The binder covered a surface of beta strands, their connecting loops and a short helix on a cupin domain-containing protein from Geminicoccus. Aromatic and acidic side chains lay close together there. All structures and effects described here were predicted by a model, and real binding may differ.

The target sequence: MTNPRPQAFDPDLAIPPEGEATLEGYASDDGVLTTGTWTHAGGRLSAEFAYDEVCILLSGHVRLTDHSGYTAEFKAGETFVIPKGFKGTWETIEPVLKHYVIFDPSRKTS

The starting design, an 89-residue minibinder: ESIEEQLKKVDKVEKALEKEMKKNAPTPKEAEEILEKLFKKEGLDVKKEVRAYFSAFGSGGLYDPKLVILRVRFFLRRLRRRFRRRLSQ

Here is the predicted structure of the unmutated complex.
Amino acid sequence: MTNPRPQAFDPDLAIPPEGEATLEGYASDDGVLTTGTWTHAGGRLSAEFAYDEVCILLSGHVRLTDHSGYTAEFKAGETFVIPKGFKGTWETIEPVLKHYVIFDPSRKTS
Amino acid sequence: ESIEEQLKKVDKVEKALEKEMKKNAPTPKEAEEILEKLFKKEGLDVKKEVRAYFSAFGSGGLYDPKLVILRVRFFLRRLRRRFRRRLSQ
């Protein structure tokens, strides 16, 4: 059995002209903890989170809006959490490059 | 269990999932959980494959609702192709 080794996030994922792209990073054997890099060119996505996600925004500008109209905006250099249960809209105002860390304990069961 | 029986189980899961999707458009996480439940009910052990596929969405809480059904269909096509390669061996 080899010793598990530290793993860096990859900061170099091209932002496509449209849509999104993902580069998977570390995942625990049970999938409870997963990480990677995500890019999104622009526009609106539905947001509905059944798990907690830490977002590390390397570049871009985003707006999260819930159904009450509450909004939060984040720009490059900021780290934020989208908590389990958040429902609303994600708007990519400027093209996004982010690292993510997902904690999903629902994957613990077989 | 023969590979052909496994393929029939995938067909049953697909039909059950499409019925659910006509009634309610699922989120990616809901689709993942439904697939895991349906495959488990059929006794087909593909939990790792389902989780790996849906993890590839990256930030799976951020999605285009119109694309969820397409991604489920693509997953099932990939799974069937994997089983069929075994059958041709």

Each step made substitutions in the incumbent, the best binder so far.

The first step changed E to Y at position 32 and S to K at position 59. Binder E32 had formed a salt bridge with target R107, while S59, in a loop, had rested against target W38 and hydrogen-bonded to E53 and K98. The variant was far inferior by the score. It had no reliable pose, perhaps because the salt bridge was forfeited or lysine crowded the loop.

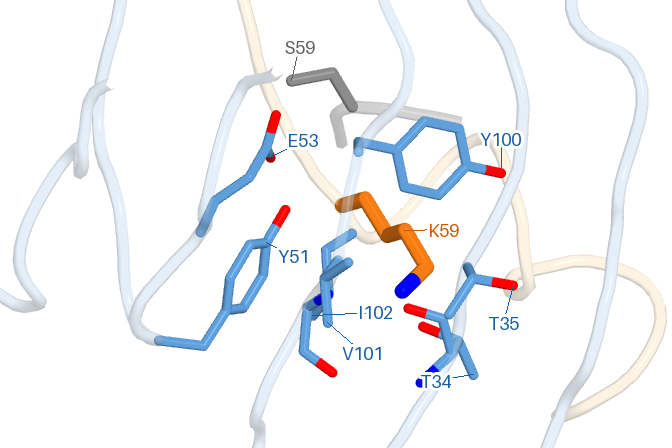
S to K at position 59 near target Y51, E53 and Y100, with old side chains gray, new ones orange and target residues blue. Here and below, any dashes link polar atoms that lie close in one sampled model; the text goes by what most predictions agree on, which may be fewer bonds.

Next came S to H at position 55 and G to Y at position 61. The serine had hydrogen-bonded to target R107, and the glycine backbone to target E48 and Y51. The modelled interaction became much weaker, with no dependable placement. Either ring might have obstructed a close approach.

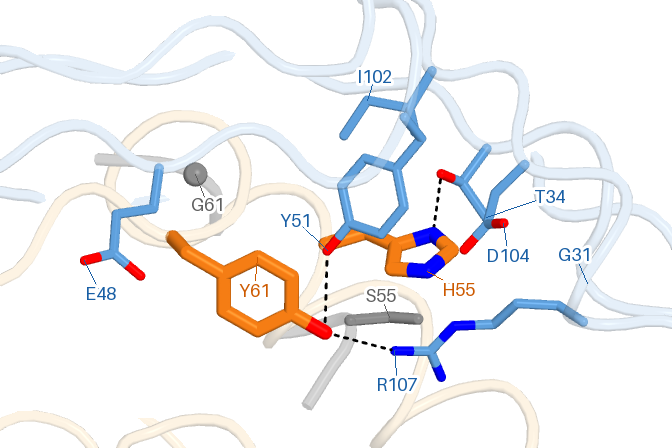
The substitutions at 55 and 61 near target E48, Y51 and R107.

The third step tried L to Y at position 62 and Y to S at position 63. The leucine had nestled among target W38, L45, A47, F49 and W90, and the tyrosine had lain against target S46, backbone bonded to backbone. The score fell sharply and the pose became uncertain. Both substitutions plausibly disturbed nonpolar packing.

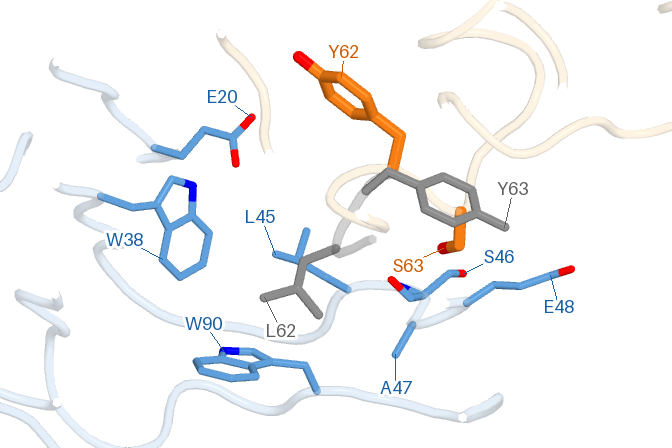
The substitutions at 62 and 63 near target W38, S46 and W90.

R to H at position 51 replaced an arginine that hydrogen-bonded to the backbone of target D30, R107 and T109. The modelled interaction weakened. Histidine lay against target R107 and S110 without those bonds, probably for lack of reach, and binder F57 lost its backbone bond to target T22.

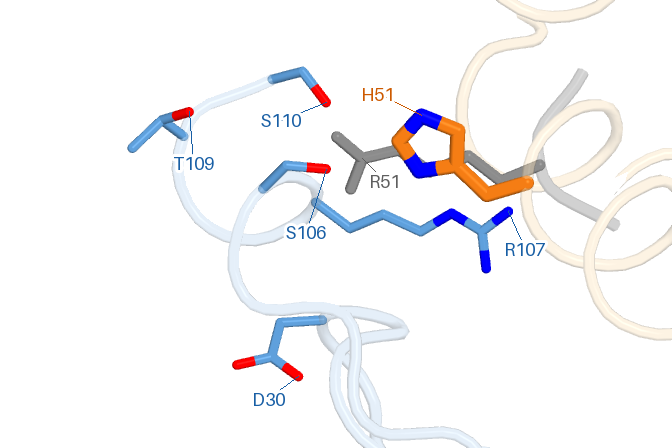
R to H at position 51 near target D30, R107 and T109.

T to R at position 27, which had touched target E48, was combined with Y to S at position 63, beside target S46. This design was much inferior by the score and lacked a trustworthy pose. Serine 63 had now featured in two such results, though never alone.

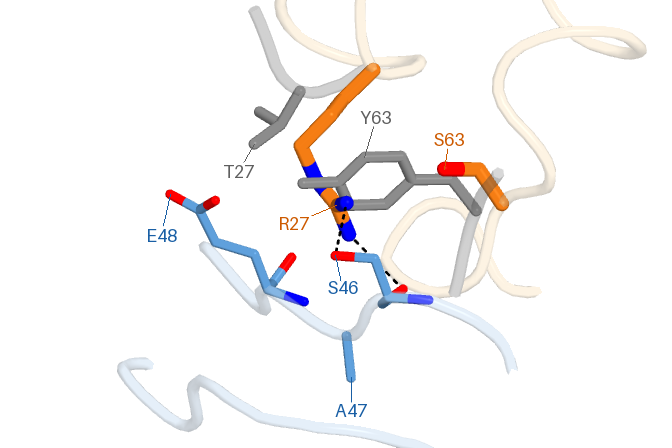
The substitutions at 27 and 63 near target S46 and E48.

The sixth step introduced E to R at position 49 and Y to R at position 53, helix sites without steady target contact. The modelled interaction grew stronger, and the variant became the incumbent. In a shifted pose, R49 met target D29, while R53 formed a salt bridge with target E24 and a hydrogen bond to the G25 backbone. Binder K48 gained contacts with target D30, R107 and K108, as binder R51 left R107. Added positive charge probably suited this acidic patch, although neither arginine was tested separately.

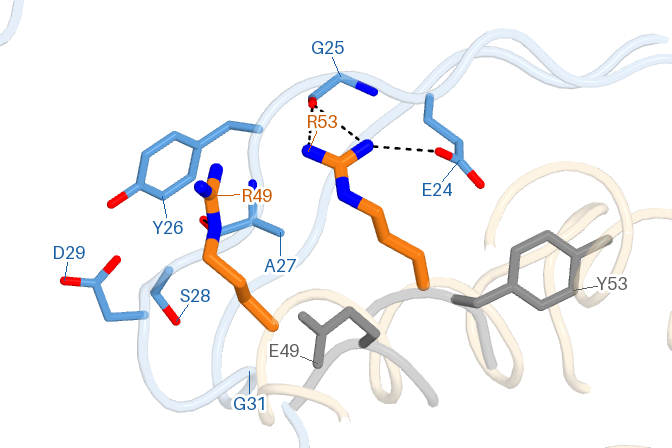
The substitutions at 49 and 53 near target E24, G25 and D29.

G to Y at position 61 was then paired with Y to T at position 63, where the backbone had bonded to target E48, Y51 and S46. A much weaker modelled interaction followed, and no convincing pose emerged. Pairing with the target strand may have depended on glycine's compactness, tyrosine's packing, or both.

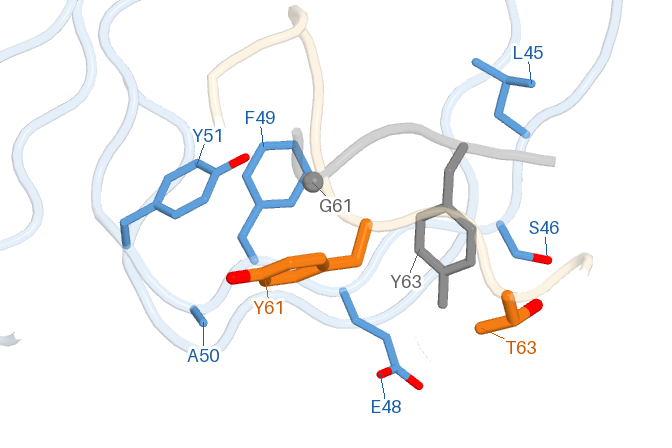
The substitutions at 61 and 63 near target S46, E48 and Y51.

A to L at position 52 enlarged a side chain lying against target G31 and R107. By the score, the result was far inferior. The binder could not be placed reliably, suggesting room for little more than a methyl group.

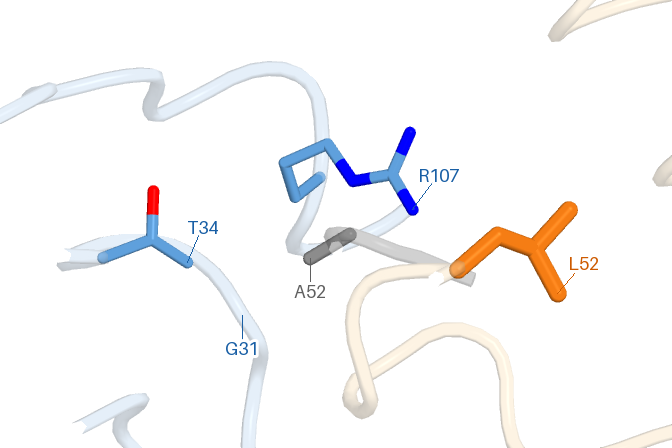
A to L at position 52 near target G31 and R107.

The ninth step made K to Q at position 29 and S to F at position 59. The lysine had touched target A50 and paired with D104; the serine had contacted target W38, E53 and K98. The modelled interaction got weaker. Glutamine only grazed A50 and phenylalanine found no steady partner, so lost polar contacts at either site could have been responsible.

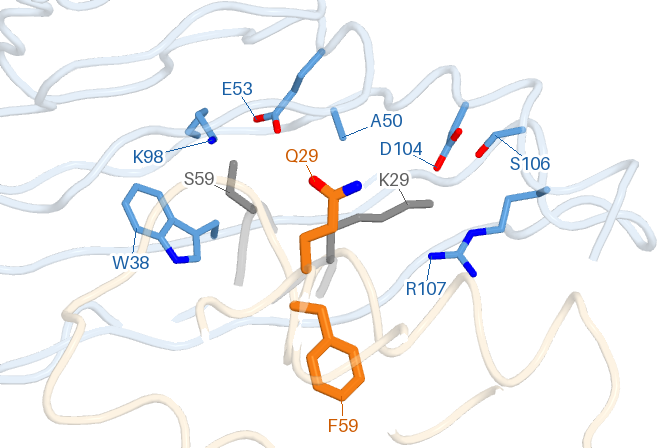
The substitutions at 29 and 59 near target W38, A50 and D104.

R to K at position 51 altered a residue that now only brushed target S110. The score was essentially unchanged, and the incumbent stayed. Lysine lightly touched target R107; the position apparently contributed little in the shifted pose.

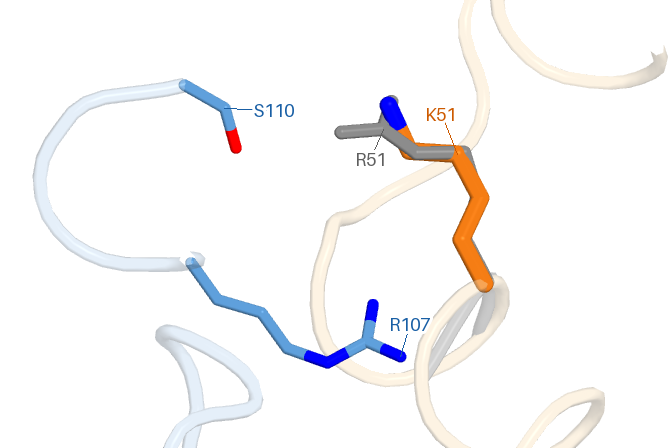
R to K at position 51 near target R107 and S110.

G to N at position 60 accompanied L to R at position 62. The glycine had skimmed target Y51 and I102, and the leucine had sat among target W38, A47, F49 and W90. The variant proved far inferior by the score, with no credible pose. Burying a charge among aromatic rings was probably costly, though asparagine may also have contributed.

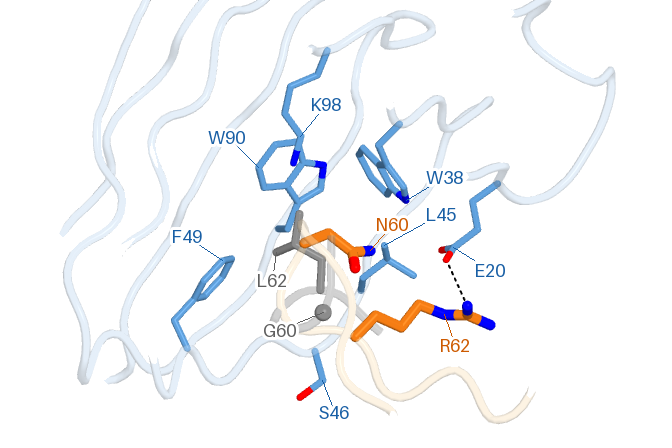
The substitutions at 60 and 62 near target W38, F49 and W90.

The twelfth step made T to S at position 27, against target E48, and R to K at position 78, salt-bridged to target E24. The modelled interaction held about level, and neither substitution was retained. Serine made lighter contact with E48, while lysine preserved the salt bridge, as its charge would suggest.

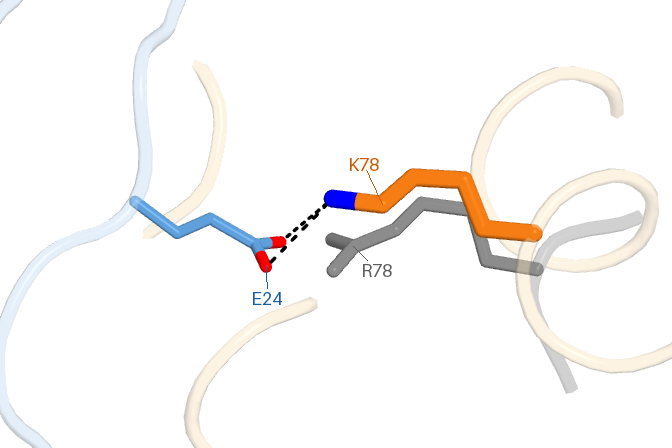
R to K at position 78 beside target E24.

Next were A to H at position 52, against target G31 and R107, and S to H at position 59, by target W38, E53 and K98. The modelled interaction weakened greatly and the pose was unresolved. Both sites had again received bulkier residues, so crowding was a likely cause.

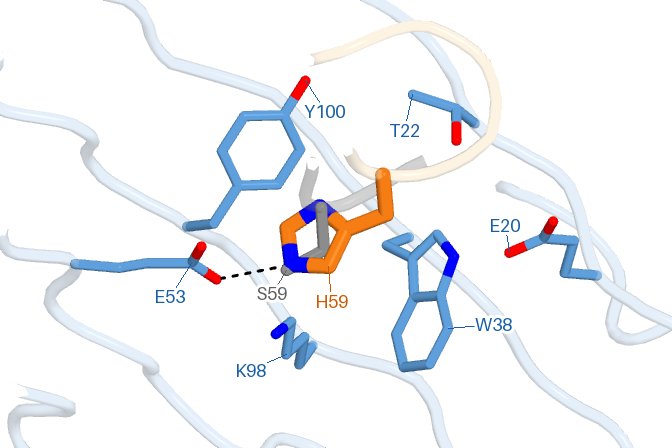
S to H at position 59 near target W38, E53 and K98.

L to S at position 62 shortened the side chain held by target W38, A47, F49 and W90. This variant was far inferior by the score and had no reliable pose. As a lone substitution, it pointed to leucine as an anchor: small, polar serine presumably left the hydrophobic pocket unfilled.

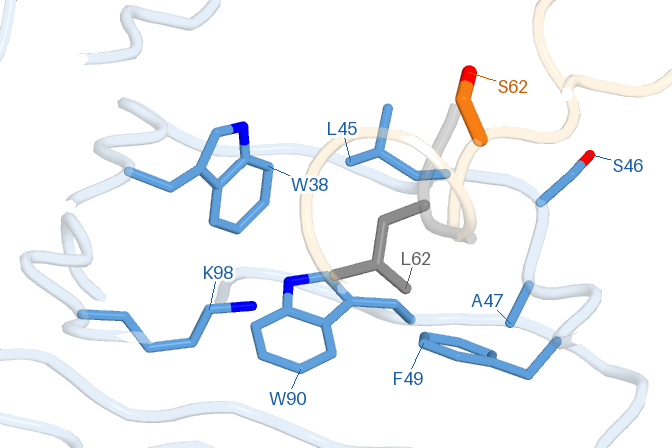
L to S at position 62 near target W38, F49 and W90.

E to L at position 32 and R to H at position 78 replaced the salt-bridge partners of target R107 and E24, respectively. The modelled interaction was much weaker, with the placement left uncertain. Neither leucine nor a mostly neutral histidine was likely to sustain a charge pair.

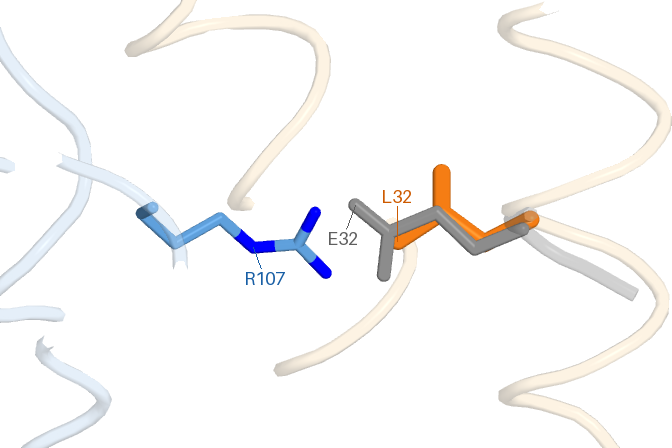
E to L at position 32 beside target R107.

The sixteenth step made K to Y at position 48 and R to Y at position 53. The lysine had touched target D30 and bonded to the backbone of R107, K108 and S110; the arginine had engaged target E24, G25 and A27. The score dropped steeply, and no dependable pose remained. Removing positive charge beside acidic residues probably hurt.

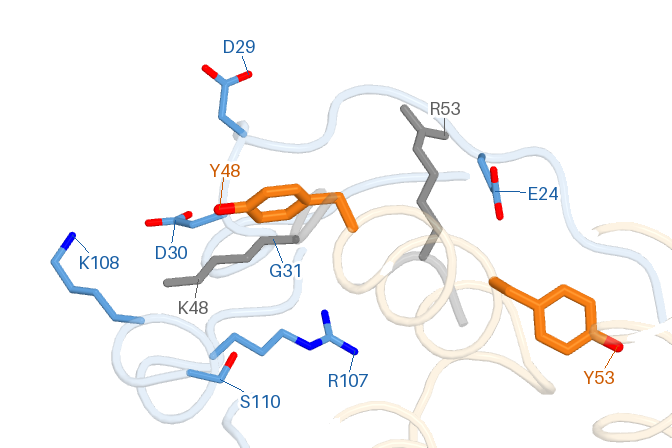
The substitutions at 48 and 53 near target E24, D30 and R107.

D to T at position 64, which had grazed target L45, came with R to K at position 78, the partner of target E24. Superior by the score, this design became the incumbent. Threonine brushed target R44 and L45, lysine kept the salt bridge, and binder L62 and L67 gained packing on target L45 and E20, respectively. Since lysine 78 had appeared in a neutral step, threonine seemed the likelier contributor, but it was not isolated.

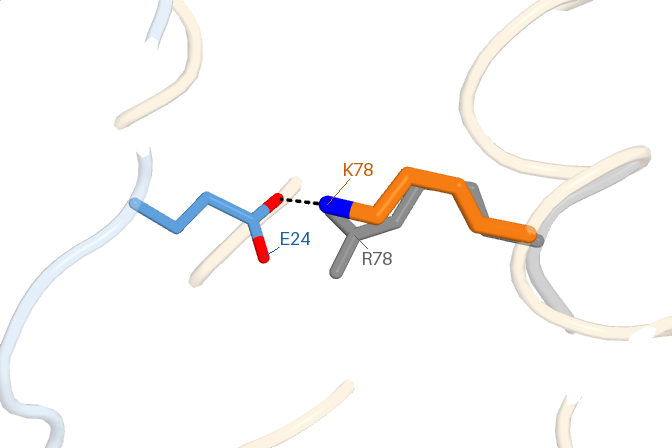
R to K at position 78 beside target E24.

S to G at position 59 removed the side chain that touched target W38 and hydrogen-bonded to E53 and K98. The modelled interaction strengthened, and glycine was carried forward. It only skimmed target E20 and W38, but binder A56 gained a backbone bond to target T34, and binder F57 gained packing on target W38 and a backbone bond to Y51. Glycine's small size and flexibility may have let the loop settle, consistent with the poorer results of variants carrying K, F or H here.

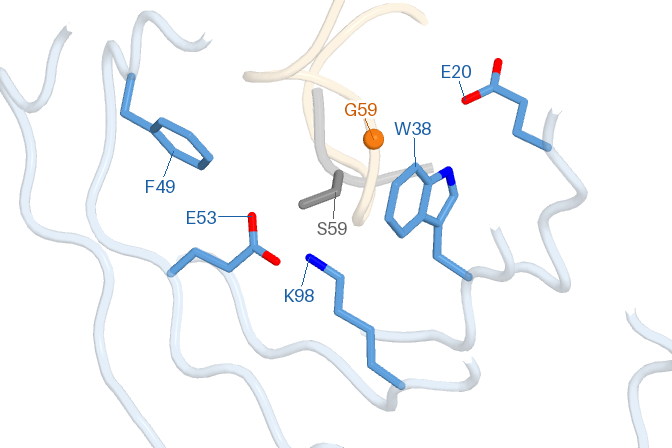
S to G at position 59 near target W38, E53 and K98.

S to W at position 55 was tried with F to R at position 57. The serine had hydrogen-bonded to target Y51 and R107, and the phenylalanine had lain against target T22, W38 and Y100. The variant was inferior by the score. Arginine gained a salt bridge to target E24 but lost W38, tryptophan made only glancing contacts, and binder K29 parted from target D104. The new charge pair apparently could not offset these losses.

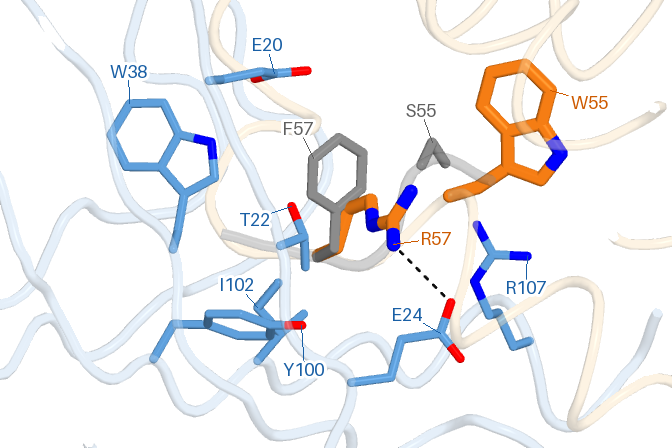
The substitutions at 55 and 57 near target E24, W38 and R107.

The best design carried R49, R53, G59, T64 and K78, and was far superior to the start by the score, with a confidently predicted interface.

Its sequence: ESIEEQLKKVDKVEKALEKEMKKNAPTPKEAEEILEKLFKKEGLDVKKRVRARFSAFGGGGLYTPKLVILRVRFFLRKLRRRFRRRLSQ

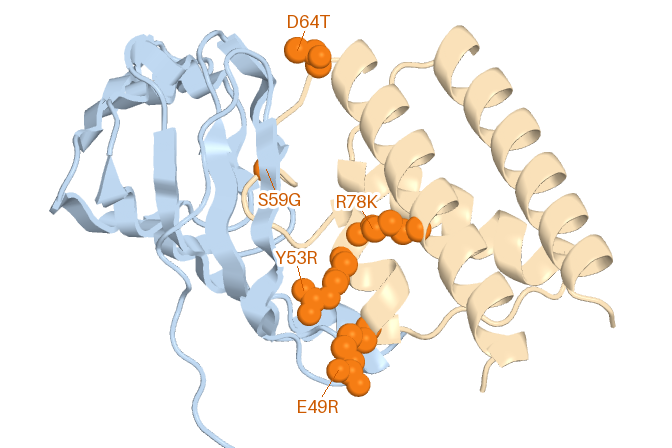
The final complex, with the target pale blue, the binder pale orange and the substituted side chains as orange spheres.

The predictions favored a binder loop that placed leucine 62 among target W38, F49 and W90, phenylalanine 57 against target W38 and Y100, and the backbone of glycine 61 and tyrosine 63 along target S46 to E48. They favored small residues at binder positions 52 and 59, and probably at 55 and 60. Around this core, the preferred binder offered positive side chains at 29, 48, 49, 53 and 78, toward target D104, D30, D29 and E24, and glutamate 32 toward target R107. The changes to avoid, by these predictions, were added bulk at the tight sites, a polar or charged residue at 62, and the loss of established charge pairs.